The target is a transcription factor zinc-finger domain-containing protein from Pseudomonadota.

Target sequence: MLDERTMRDFGARDEDEQQAFLTQTWCDKCQQANLGMHTVIEYELKGVLFIEGKCTGCGEPVLTELTDDDF

Starting nanobody, numbered sequentially along the chain: QVQLQESGGGLVQPGGSLRLSCAASGFTFIITLESWVRQAPGEGREWVSSINAIDGTTYYDDSVKGRFTIARDNVKNTLYLLMDSLKSDDTAVYYCTTLVRHPRSNRLRQVWGQGTQVTVSS

Every structure and every verdict on binding here comes from computation, and none from experiment.

## Step 1: Q110F

We begin in the binder's CDR3 with Q110F, and predicted affinity is higher. The glutamine only grazes target T67 and D68, whereas phenylalanine rests against target L66. That hydrophobic contact probably outweighs the one binder R109 loses with target D68. This becomes our baseline.

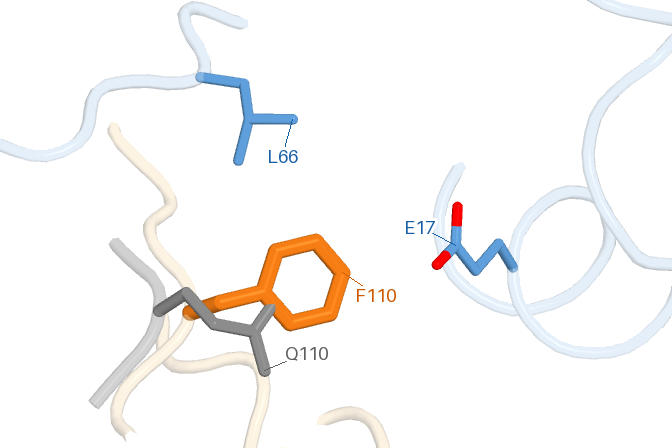
Q110F near target E17 and L66, with the old side chain gray, the new one orange and target residues blue. The close-ups each come from a single predicted structure, whose polar contacts are dashed; some don't hold up in repeat predictions, and the text doesn't count them.

## Step 2: S105L

S105L, in the same loop, is far inferior by the score. Serine just brushes target W26, and the leucine variant cannot be placed reliably. The loop may need a small or polar residue here, so we keep serine.

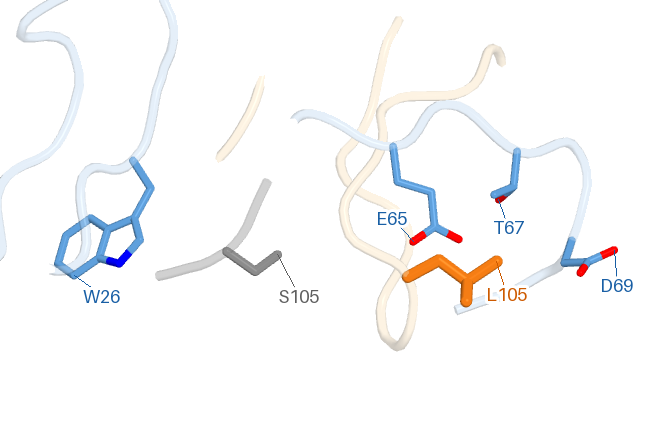
S105L laid onto the baseline pose, with target W26, E65, T67 and D69.

## Step 3: I54L

Over in CDR2, I54L is expected to enhance affinity. The baseline's isoleucine lies against target Q24, while leucine also reaches target N34, as isoleucine does in the starting design. Branching farther from the backbone may fit this surface better. We carry leucine forward.

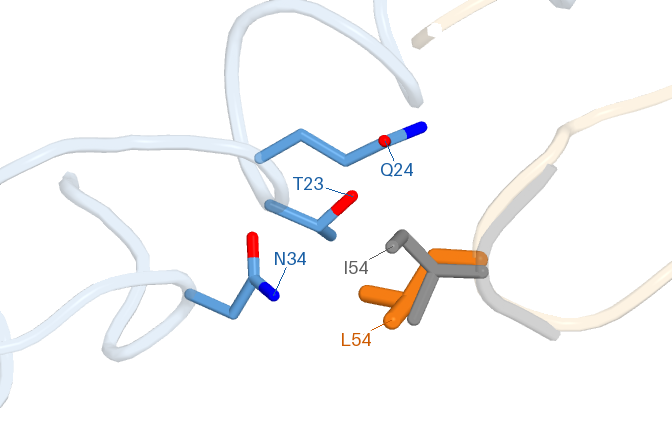
I54L beside target T23, Q24 and N34.

## Step 4: N52Y

With N52Y, also in CDR2, predicted affinity is much lower. Asparagine hydrogen-bonds to target Q24. Tyrosine trades that for packing against Q19, A20 and Q24 and a hydrogen bond to T23, while binder Y59 gains one to target Q19. Notice that the extra contacts don't help, perhaps because the original bond matters more.

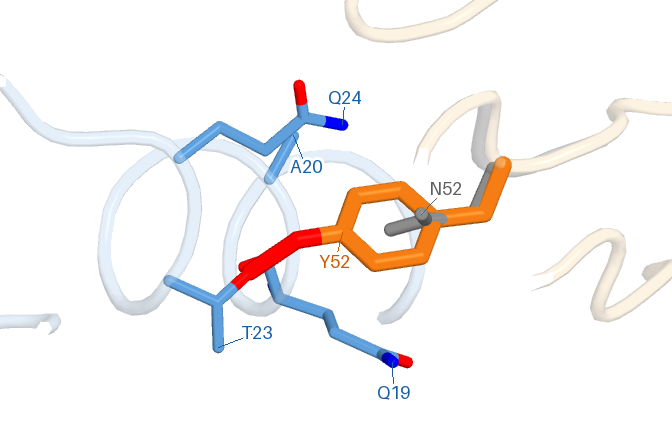
N52Y among target Q19, A20, T23 and Q24.

## Step 5: R107N

Back in CDR3, R107N is expected to reduce affinity sharply. Arginine leans on target E65, which asparagine hardly reaches. Binder W112 picks up a contact with target F71, but losing a positive charge beside an acidic stretch plausibly costs more.

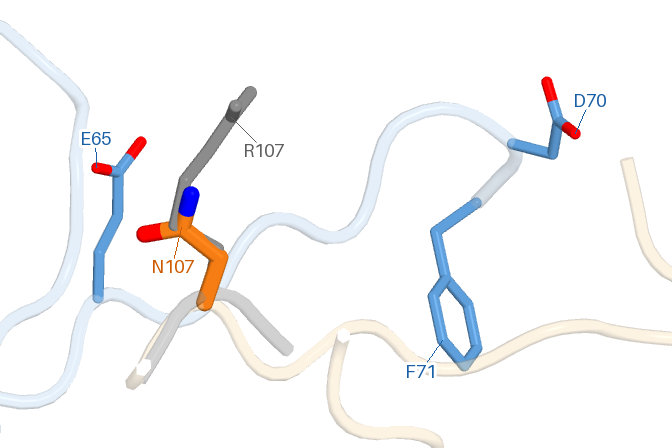
R107N with target E65, D70 and F71.

## Step 6: V100H

The CDR3 edit V100H gives a design far inferior by the score. Valine sits against target F71, and with histidine we get no dependable model of the complex. A larger, more polar side chain may suit that aromatic ring poorly.

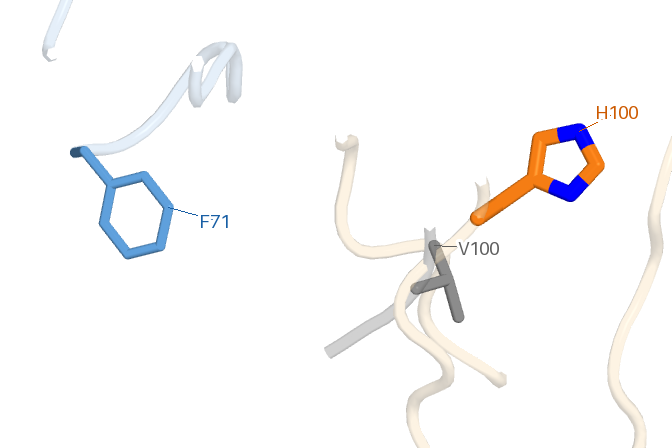
V100H next to target F71.

## Step 7: T32D

Now to CDR1, where T32D is superior by the score. Both residues press against target Q24 and hydrogen-bond to it through their backbone. The differences lie elsewhere: binder R101 gains a hydrogen bond to the Q24 backbone, and binder R107 stops packing against target E65. Possibly the aspartate's negative charge helps position R101. D32 joins the baseline.

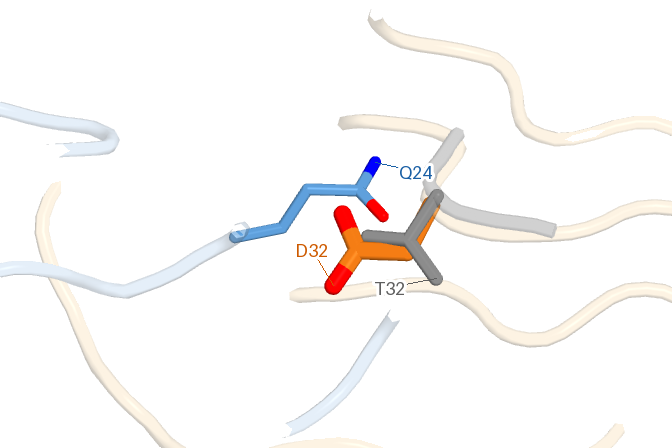
T32D alongside target Q24.

## Step 8: R109Y

Predicted affinity is far lower with R109Y in CDR3. The baseline's arginine lies against target F71, and the tyrosine variant finds no convincing placement. Arginine's charge may matter, since target D68, D69 and D70 come just before F71.

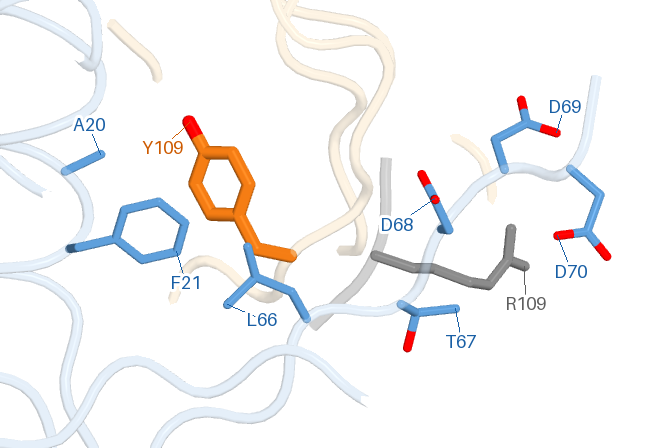
R109Y with target A20, F21 and L66 through D70.

## Step 9: L108Y

One residue earlier, L108Y is expected to reduce affinity greatly. Tyrosine preserves leucine's packing against target F21 and T64 and its backbone hydrogen bonds with E65 and T67. It adds a bond to the backbone of target Q24, while binder R101 loses its own. The two side chains may be competing for that site.

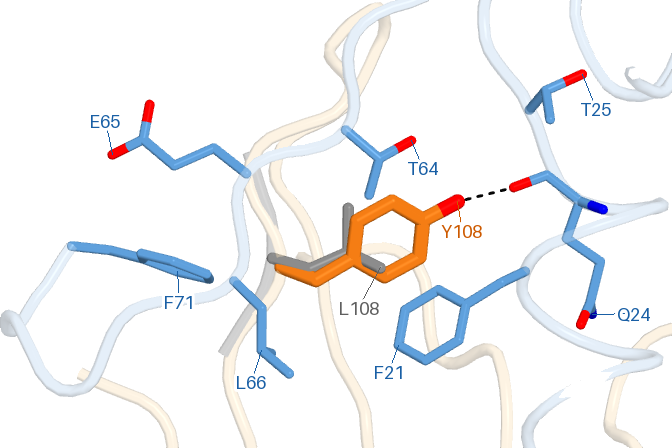
L108Y amid target residues including F21, Q24, T64 and E65.

## Step 10: R101M

Next in CDR3 comes R101M, which is far inferior by the score. Methionine's side chain cannot donate the hydrogen bond that arginine gives the backbone of target Q24. That is a likely cause, though the new model is too uncertain to confirm it.

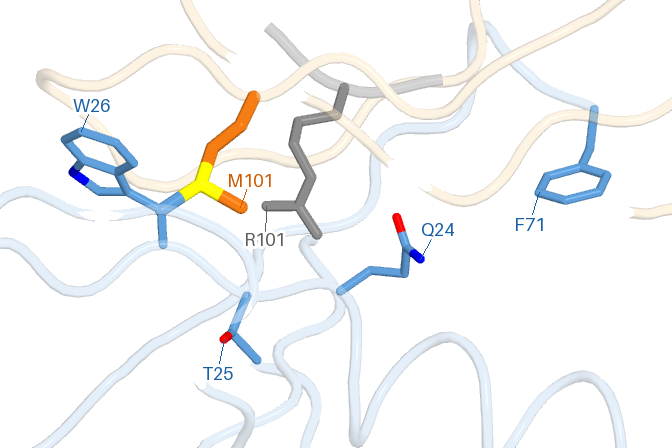
R101M near target Q24, T25, W26 and F71.

## Step 11: R101K

What about R101K? Predicted affinity is again much lower, and the binding geometry is unresolved. Lysine retains the positive charge, so charge alone seems insufficient. The bond to target Q24 may depend on arginine's reach and its flat guanidinium group.

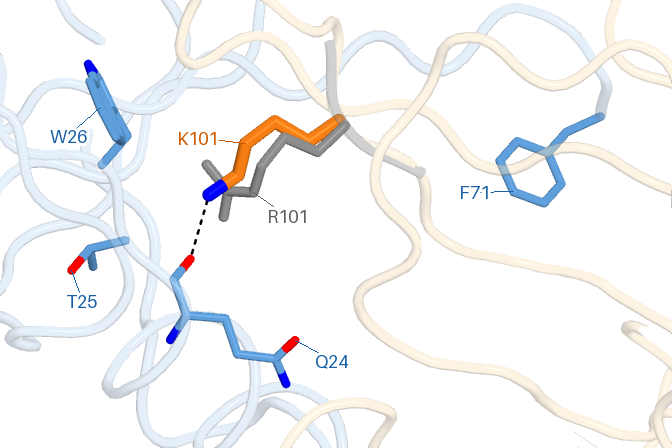
R101K near target Q24, T25, W26 and F71.

## Step 12: H102F

At the neighboring CDR3 position, H102F is expected to reduce affinity substantially. Histidine rests on target F71. Phenylalanine could in principle do likewise, yet no trustworthy arrangement emerges. Histidine's smaller, polar ring may be what fits.

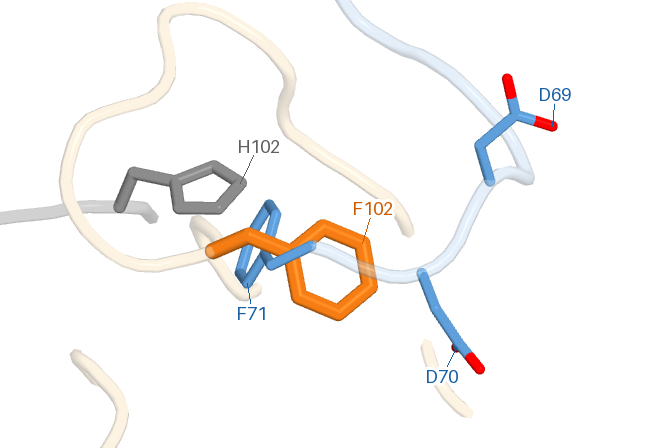
H102F superimposed on the baseline pose, with target D69, D70 and F71.

## Step 13: R109E

Returning to position 109, we find R109E far inferior by the score. We can't tell whether the contact with target F71 survives, because the modelled complex is unreliable. Repulsion between glutamate and the target's nearby aspartates is a reasonable guess.

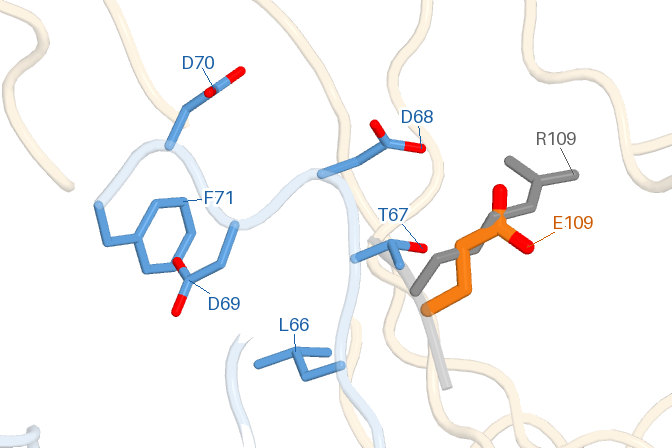
R109E beside target L66 through F71.

## Step 14: H102M

With H102M, predicted affinity is much lower. Methionine gives up histidine's contact with target F71 and finds no consistent partner. Meanwhile, binder N106 shifts its packing from target T64 to L63, and binder R107 regains target E65. Taken with H102F, this suggests that hydrophobic character cannot replace histidine's shape and polarity.

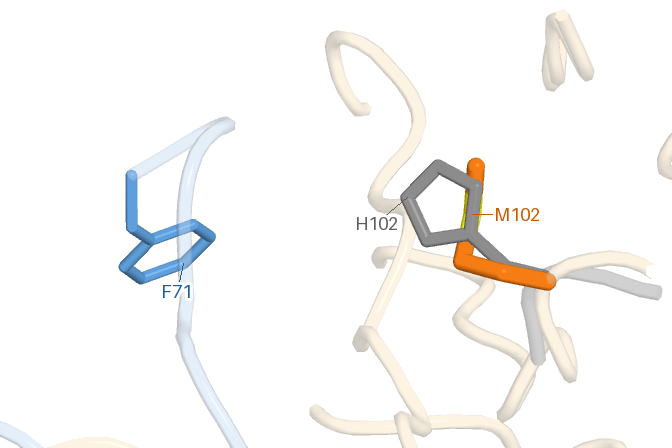
H102M with target F71.

## Step 15: R109W

R109W is expected to reduce affinity by a wide margin. Tryptophan offers a broad ring in place of the arginine that meets target F71, but its placement stays doubtful. As with tyrosine, aromatic surface appears to be no substitute for a flexible, positive side chain.

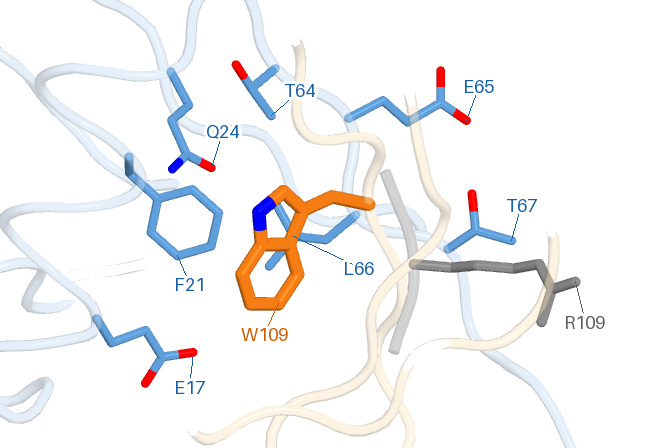
R109W with target E17, F21, Q24 and T64 through T67.

## Step 16: R109I

By the score, R109I is also far inferior. Isoleucine is short, branched and uncharged, and no credible model shows it taking over the contact with target F71. Every replacement tried here removes the positive charge, which may be the common cause, although arginine's shape could matter too.

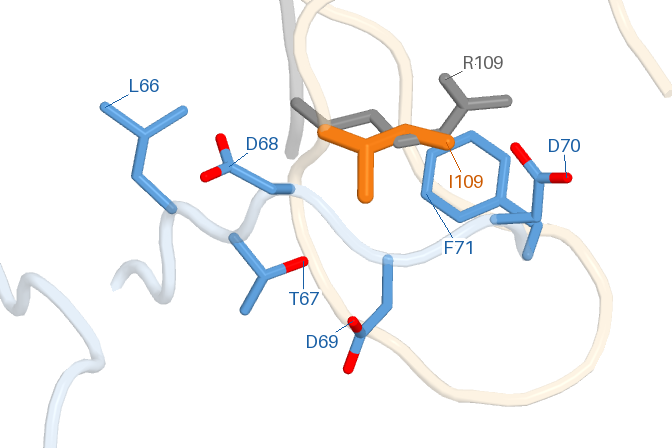
R109I overlaid on the baseline pose, beside target L66 through F71.

## Step 17: V100I

V100I adds a single carbon to CDR3, and predicted affinity is far lower. Unlike valine, isoleucine keeps no lasting contact with target F71, and binder R101 loses its bond to the backbone of target Q24. Since histidine is also larger than valine, extra bulk here may unsettle the loop.

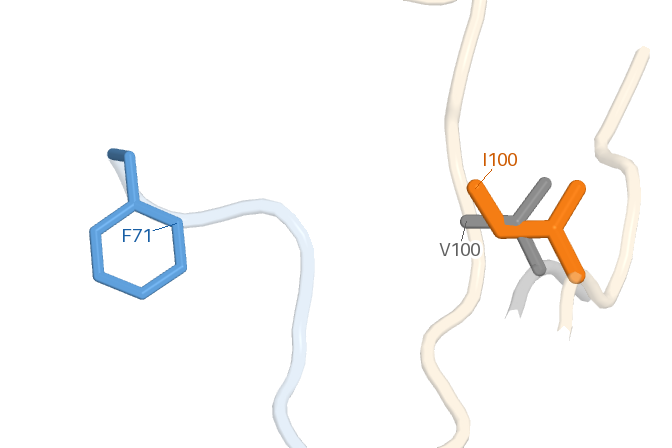
V100I with target F71.

## Step 18: N52D

In CDR2, N52D is expected to reduce affinity steeply. Asparagine hydrogen-bonds to target Q24, while the aspartate variant has no well-defined binding mode. Aspartate is similar in size but negative, and lacks the amide's hydrogen-bond donor. Together with N52Y, this points to a need for the amide itself.

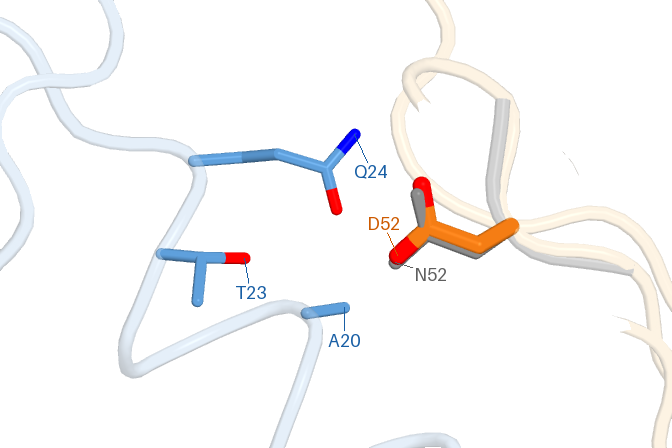
N52D laid onto the baseline pose, with target A20, T23 and Q24.

## What the predictions favor

The best design carries Q110F, I54L and T32D. It is far superior to the start by the score, and its interface is predicted with moderate confidence.

Final sequence: QVQLQESGGGLVQPGGSLRLSCAASGFTFIIDLESWVRQAPGEGREWVSSINALDGTTYYDDSVKGRFTIARDNVKNTLYLLMDSLKSDDTAVYYCTTLVRHPRSNRLRFVWGQGTQVTVSS

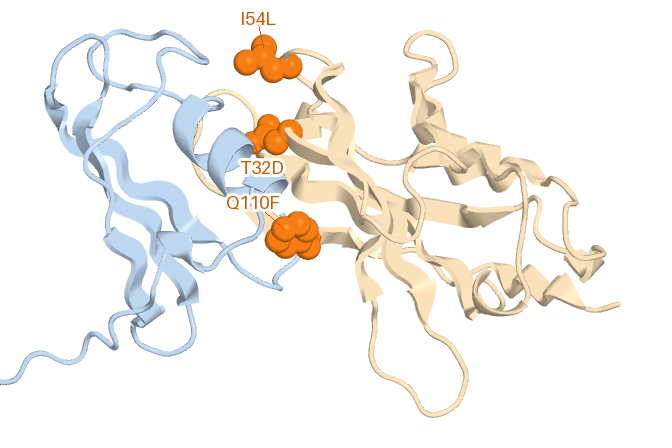
The whole final complex, with the target pale blue, the binder pale orange and the side chains changed from the start as orange spheres.

So what does this target want? Around target Q24, the predictions favor aspartate at binder position 32, leucine at 54, and hydrogen bonds from an asparagine at 52 and an arginine at 101. Binder L33, S50 and Y59 meet the target's helix, and binder R104 and N106 hold target W26, though no edit tests those positions.

Along the target's strand, they favor hydrophobic side chains: leucine at binder position 108, whose backbone pairs with the target's, and phenylalanine at 110, which in the final model touches both target L66 and E17. Toward the target's acidic tail, they favor arginine at 107, with a compact valine at 100, histidine at 102 and arginine at 109 gathered on target F71.

The predictions argue against adding bulk at binder positions 52, 100, 105 or 108, making 102 hydrophobic, or replacing the arginines at 101, 107 and 109. And be wary of edits that look conservative: R101K, V100I and N52D each carry a large cost in predicted affinity.